# Side-chain preferences of a minibinder against a PTS EIIB type-3 domain

A methionine on a target helix lies at the centre of the binding site, where the binder's N-terminal loop and helices 1 and 2 converge. The target is a PTS EIIB type-3 domain-containing protein from the Terrabacteria group, and the binder is a 72-residue minibinder. Every gain, loss and neutral result described here is, like the structures, a computational estimate rather than a measurement.

Target sequence: MRRISAVIFCASAMSSSMIVDALRETAPKNGIEMDICCYASLRYRTCDFGCVDIVLLAPQVKGQLDDIKKYAAEKGYPGLPFMVIPMREYGLAKADAILQAMLKLLPEADQ

Starting binder sequence: SPSGVTREDLIEGIEASAEFIEVIRRTRSASLAIFVGNFLKDLVMESKGDPELHREAKRLAREAQRELKKIQ

A model of the two together, with the target as the first chain:
Amino acid sequence: MRRISAVIFCASAMSSSMIVDALRETAPKNGIEMDICCYASLRYRTCDFGCVDIVLLAPQVKGQLDDIKKYAAEKGYPGLPFMVIPMREYGLAKADAILQAMLKLLPEADQ
Amino acid sequence: SPSGVTREDLIEGIEASAEFIEVIRRTRSASLAIFVGNFLKDLVMESKGDPELHREAKRLAREAQRELKKIQ
């Protein structure tokens, strides 16, 4: 089973919890063990980017994308994938669509 | 730019929230009501510069809160 580690940056720790739960539920149906958590976007400098395969941003914090991406690059992760979740997919908790978008940004797993 | 949230984003978020309020009524899910309420709190904040969308976001936020009270 493929393991994917991710973080969702959001305005508050509570706002993305349904997205996290929905991704954890749908990922096994796609052969994926999802290790994912919420993270406050204002505290992004405390995030360990070495522990994740991809960074998601809730649409409410998408204005911080460039700052967080630059910081991750300064910490040694210039190739780390970043994805802003579109507002509609976020607001409807469309975990299947979000997961498929994540997979497009990640290398395929080895056979 | 502070949040980067656009007017189109706000419209999409408001539409998504309206859809989920109907789901809350049907399912009586407290967890969904809490999620939609928190999401709408963000939209109320982000829509302060657009009186029409701000008014609609606040209306939906009150509606989501009423649904949560009925469940609890």

Each round makes one mutation in the working design, the best binder so far, and is judged against it.

## The N-terminal loop and the helical face

Round 1 introduces Ser3Tyr in the binder's loop, and the variant is predicted to bind far worse. Ser3 makes a backbone-to-backbone hydrogen bond with target Gly63, whereas the tyrosine variant has no reliable placement. Such a close approach of main chains may leave little room for a ring.

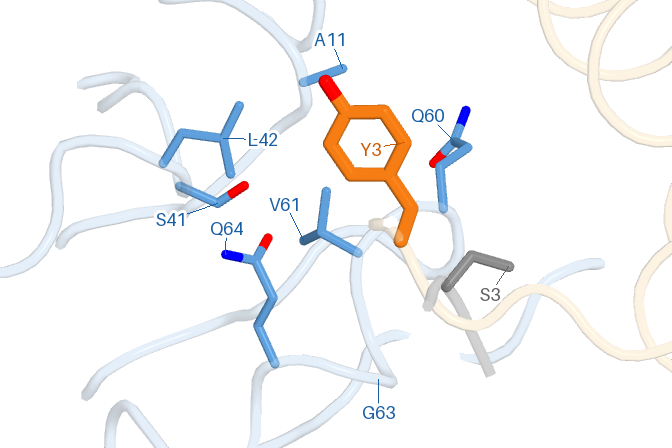
Ser3Tyr near target Gln60, Gly63 and Gln64, with the old side chain gray, the new one orange and target residues blue. Only one of the repeated predictions is pictured each time, with dashes for its possible hydrogen bonds; some don't hold up in repeat predictions, and the text doesn't count them.

Phe39Ile, in helix 2, is computed to be strongly unfavorable. The phenylalanine rests against target Gln60, Met87, Tyr90 and Gly91, and with isoleucine the complex becomes uncertain. A shorter, β-branched side chain probably cannot cover the same surface.

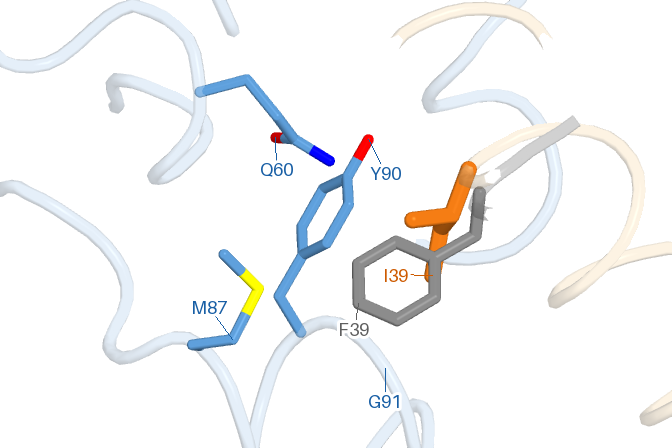
Phe39Ile among target Gln60, Met87, Tyr90 and Gly91.

In helix 1, Glu19Asp is far inferior by the score. Glu19 forms a salt bridge with target Arg88 and lies against target Leu92. Aspartate keeps the charge but yields no dependable binding mode, which suggests that reach matters here.

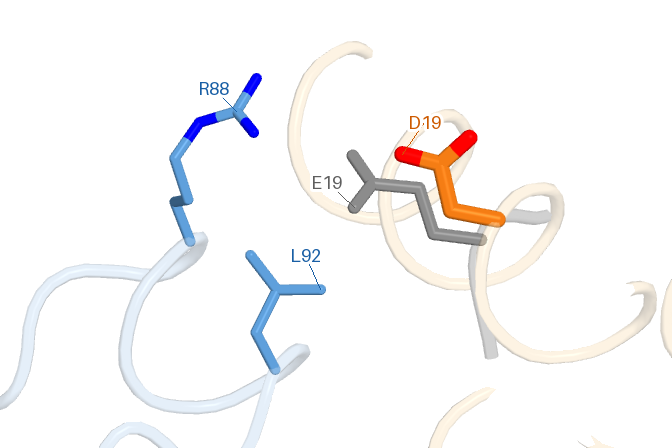
Glu19Asp beside target Arg88 and Leu92.

At the next binder position, Phe20Tyr is predicted to bind much worse. Phe20 contacts target Leu92, and adding a hydroxyl leaves the binder's position unresolved. The rigid ring may hold this polar group where it fits poorly.

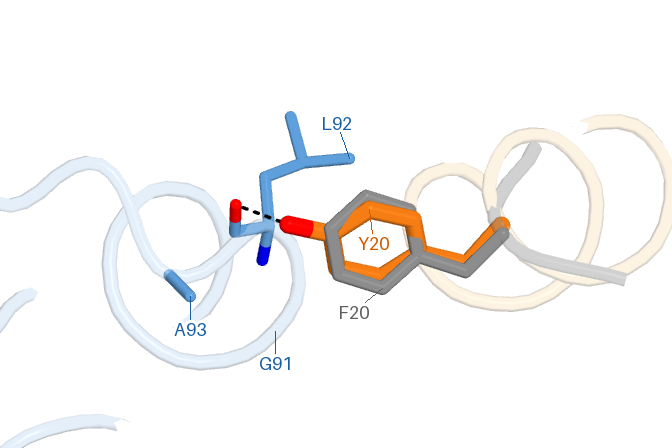
Phe20Tyr with target Gly91, Leu92 and Ala93.

Round 5 makes Glu19Arg, which is computed to be highly unfavorable. The acidic partner of target Arg88 becomes another positive charge, and no credible complex emerges. Repulsion is plausible, although loss of a well-placed carboxylate could explain both this result and that of aspartate.

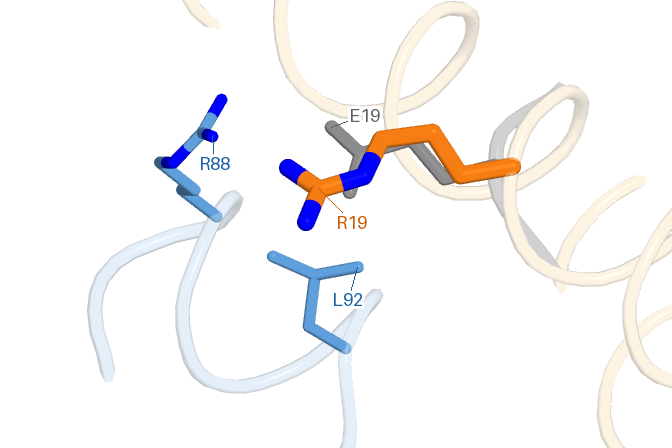
Glu19Arg beside target Arg88 and Leu92.

Ala16Leu, also in helix 1, is greatly inferior by the score. The alanine methyl sits against target Gly91 and Leu92, while the leucine variant cannot be placed with confidence. Glycine lets a neighbouring helix come very close, so a larger side chain probably forces the surfaces apart.

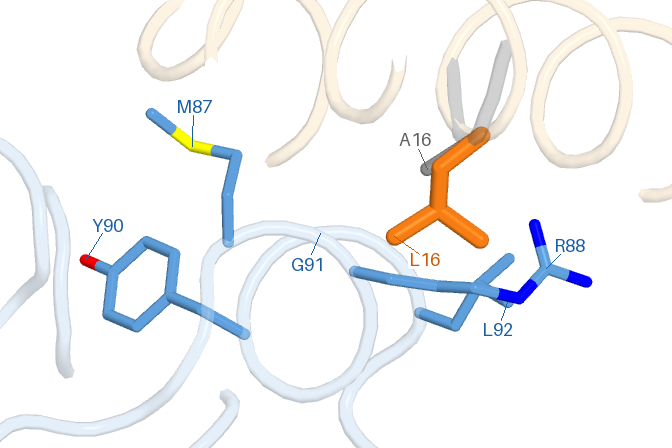
Ala16Leu, overlaid on the working design's pose, near target Met87, Gly91 and Leu92.

With Phe39Val, the design is predicted to bind far worse. The ring's contacts with target Gln60, Met87, Tyr90 and Gly91 give way to an ill-defined complex. Valine is smaller even than isoleucine and presumably leaves more of this surface uncovered.

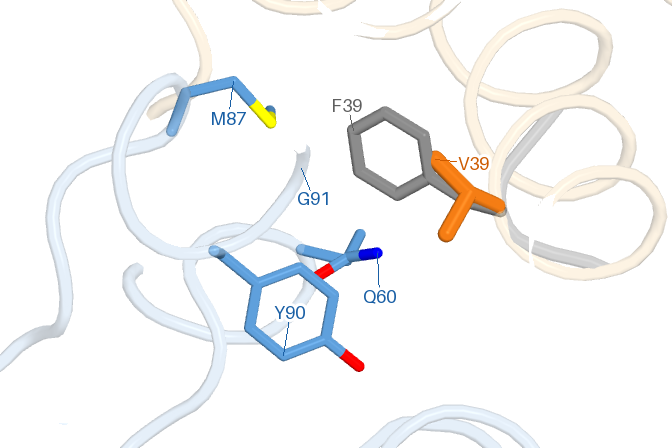
Phe39Val, overlaid on the working design's pose, with target Gln60, Met87, Tyr90 and Gly91.

One turn along helix 2, Asp42Leu is computed to be very unfavorable. Asp42 both touches target Gln60 and hydrogen-bonds to it. A leucine side chain cannot make that bond, a likely reason why the variant finds no trustworthy orientation.

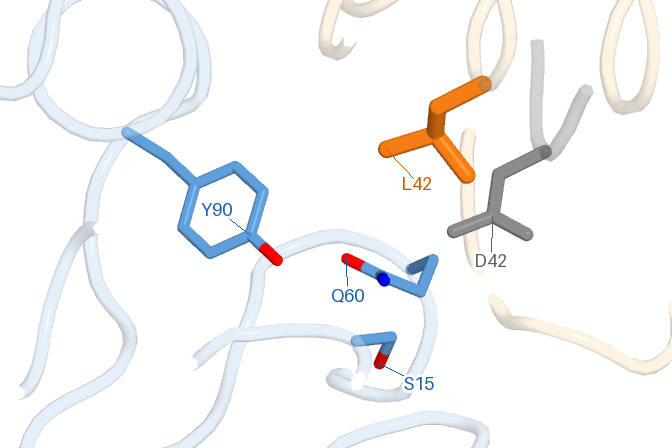
Asp42Leu near target Ser15, Gln60 and Tyr90.

Round 9 returns to the loop with Ser3Leu, which is far inferior by the score. In place of a complex with the backbone bond to target Gly63, there is again no reliable model. Tyrosine and leucine together suggest that the loop needs a small residue here, whether for space or for conformation.

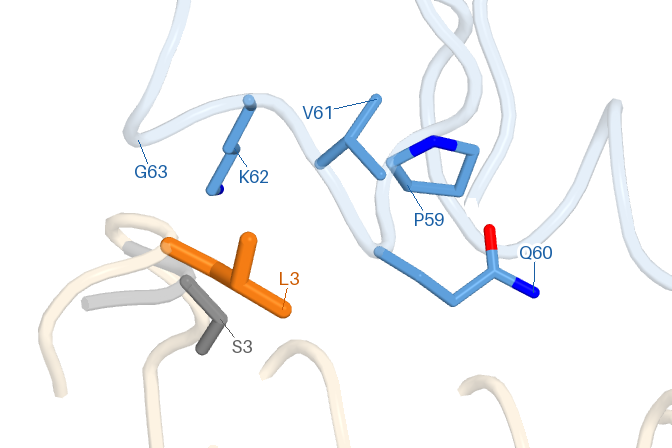
Ser3Leu, overlaid on the working design's pose, beside target Pro59 through Gly63.

## The middle of helix 2

Phe39Leu is predicted to bind much worse. Leucine is hydrophobic without being β-branched, yet it gives no convincing replacement for the ring's packing around target Met87 and Tyr90. Branching near the backbone therefore seems insufficient to explain the earlier losses at this position.

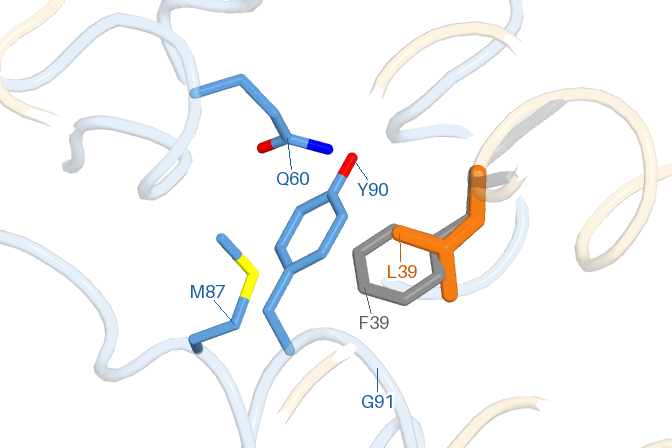
Phe39Leu, overlaid on the working design's pose, among target Gln60, Met87, Tyr90 and Gly91.

The neighbouring mutation Asn38Ser is computed to be about neutral and is not kept. Asn38 has no persistent contact with the target, and serine only grazes target Ser15. Neither side chain appears to contribute much.

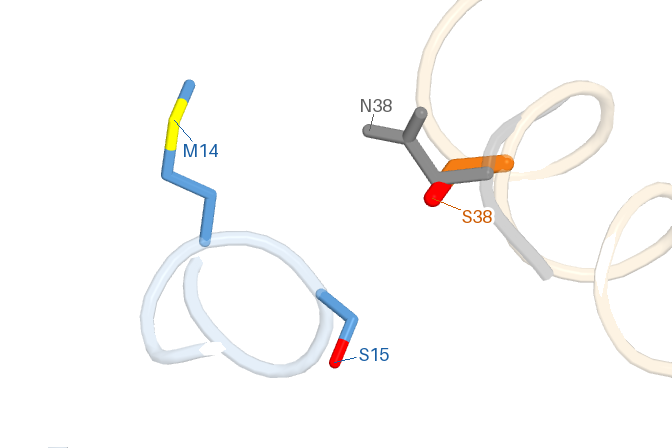
Asn38Ser near target Met14 and Ser15.

Round 12 tests Phe39Met, which is computed to be strongly unfavorable. Methionine is long and flexible, but the variant has no well-defined position on the patch that phenylalanine covers. With four non-aromatic hydrophobic replacements faring so poorly, the flat ring seems to matter more than hydrophobicity alone.

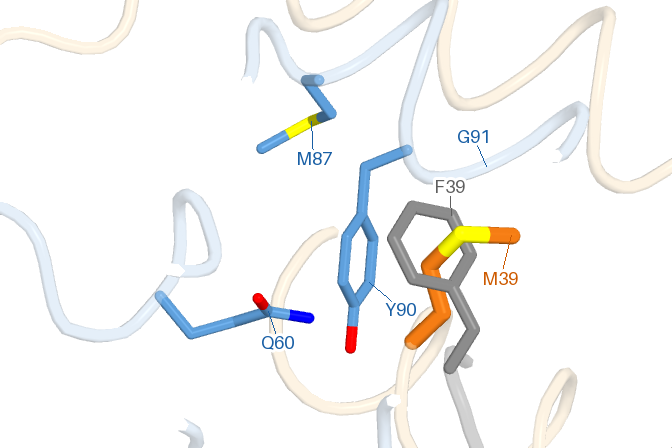
Phe39Met with target Gln60, Met87, Tyr90 and Gly91.

Phe35Asn is predicted to bind worse, so the starting sequence remains the working design. Phe35 lies against target Met18 and Tyr90, whereas asparagine keeps the Met18 contact and hydrogen-bonds to the backbone of target Tyr90 and Gly91. The binder also shifts: its Asp9 gains packing and its Glu12 a salt bridge with target Lys62, while its Phe20 reaches target Arg88. In exchange, binder Ser3 loses its bond to target Gly63, and binder Asp9 and Ala16 leave target Met87 and Gly91, respectively. The new interactions apparently do not repay the loss of the ring and the original register.

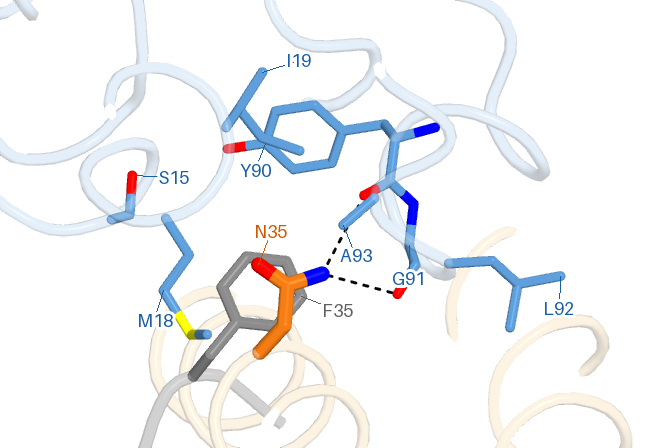
Phe35Asn near target Met18, Ile19, Tyr90 and Gly91.

## In and around the Gln60, Met87 and Gly91 patch of the target

Glu12Ala, in helix 1, is superior by the score and becomes the working design. Alanine touches target Met87 as glutamate does. Elsewhere, binder Phe20 gains contact with target Gly91, and binder Phe39 loses contact with target Gln60. The benefit may come from keeping a nonpolar contact while removing a charge from beside the methionine.

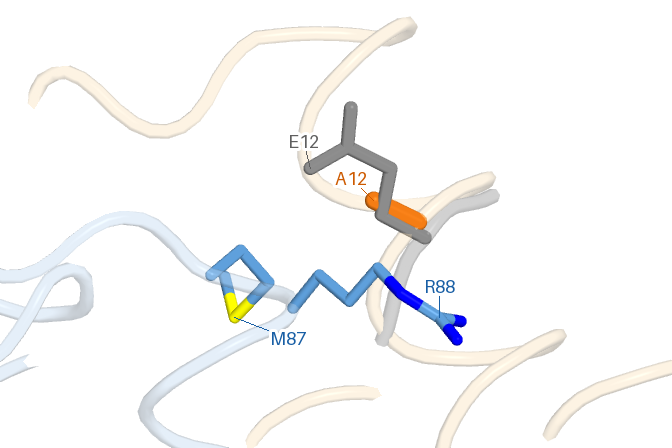
Glu12Ala beside target Met87 and Arg88.

Round 15 adds Glu46Leu in helix 2, which is predicted to bind far better and is carried forward. Glutamate only brushes target Gln60, but leucine packs against it. The backbone of binder Gly4 gains a hydrogen bond to target Lys62, while binder Val5 loses its contacts with target Gln60 and Met87. Although glutamine is polar, its methylenes and flat amide offer a packing surface, which leucine can probably cover without the cost of desolvating a carboxylate.

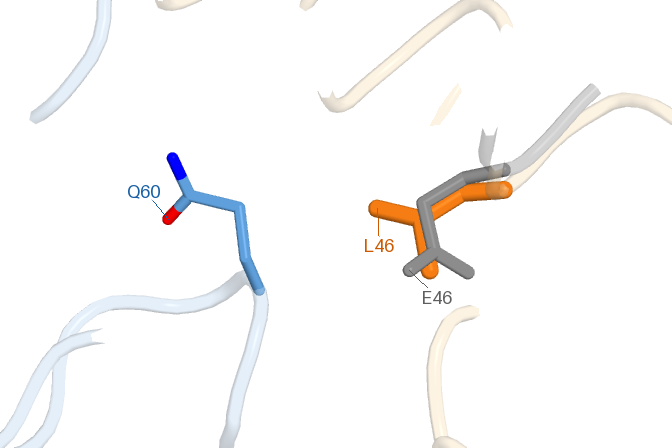
Glu46Leu next to target Gln60.

Back in helix 1, Phe20Gln is computed to be favorable and joins the working design. Phenylalanine at this stage rests on target Gly91 and Leu92; glutamine retains the Leu92 contact and hydrogen-bonds to the Gly91 backbone. Binder Gly4 loses its bond to target Lys62, and binder Ala12 no longer touches target Met87. The contrast with tyrosine suggests that geometry decides, since a flexible amide can reach a backbone partner that a hydroxyl on a rigid ring may miss.

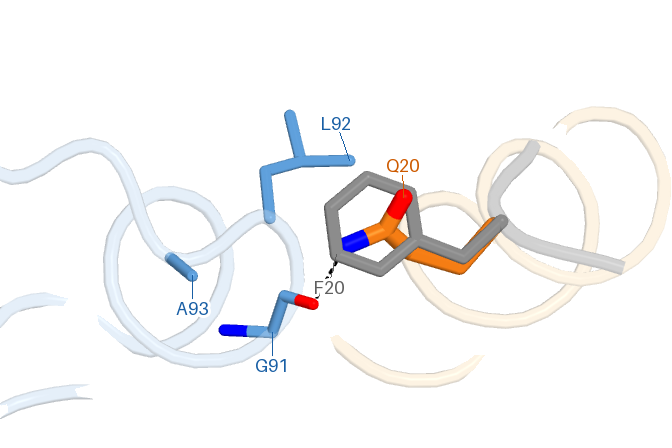
Phe20Gln with target Gly91, Leu92 and Ala93.

Phe39Tyr is roughly equivalent by the score, and the working design keeps phenylalanine. Tyrosine preserves the packing against target Met87, Tyr90 and Gly91 and adds a hydrogen bond to the Met87 backbone, but gives up target Gln60. Binder Gly4 regains its bond to target Lys62, and binder Val5 and Ala16 pick up target Met87 and Arg88, respectively. These exchanges appear to cancel, and the tolerance of tyrosine supports the inference that the ring is what counts.

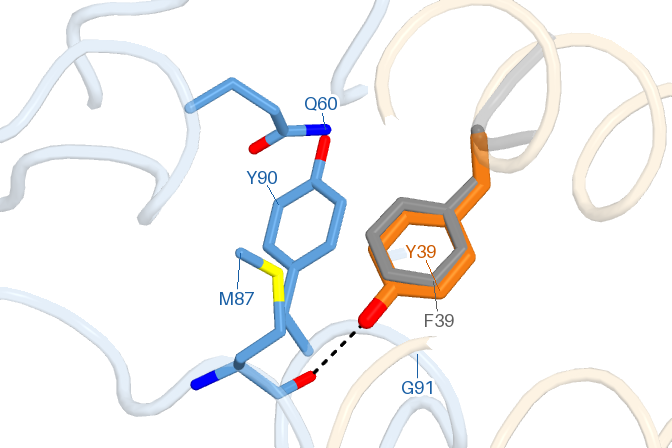
Phe39Tyr among target Gln60, Met87, Tyr90 and Gly91.

## The interface as a whole

The best design overall is that of round 16, which combines Glu12Ala, Glu46Leu and Phe20Gln. It is predicted to bind far better than the start, and its interface is modelled with confidence.

Final binder sequence: SPSGVTREDLIAGIEASAEQIEVIRRTRSASLAIFVGNFLKDLVMLSKGDPELHREAKRLAREAQRELKKIQ

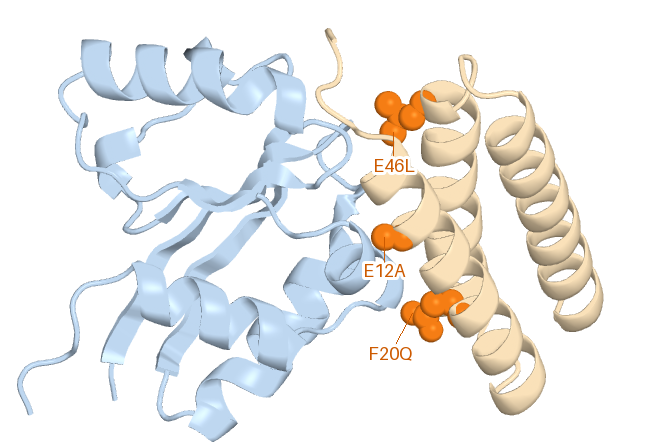
The final complex, with the target pale blue, the binder pale orange and the side chains changed by Glu12Ala, Phe20Gln and Glu46Leu as orange spheres.

The predictions favor an aromatic core on binder helix 2, with phenylalanine or tyrosine at position 39 over target Met87, Tyr90 and Gly91, and Phe35 against target Met18, Ile19 and Tyr90. Binder Leu32 and Leu43 extend this surface, and binder Asp9 pairs with target Lys62, though these positions are untested. Target Gln60 is best served by a hydrogen bond from binder Asp42 together with packing from binder Leu46.

On binder helix 1, the predictions favor alanine at positions 12 and 16, glutamate at 19 to reach target Arg88, and glutamine at 20 to meet the backbone of target Gly91. In the binder's loop, they favor a small serine at position 3, beside target Gly63. They argue against bulk at binder positions 3 and 16, a shortened or reversed charge at 19, tyrosine at 20, asparagine at 35, leucine at 42 and non-aromatic side chains at 39.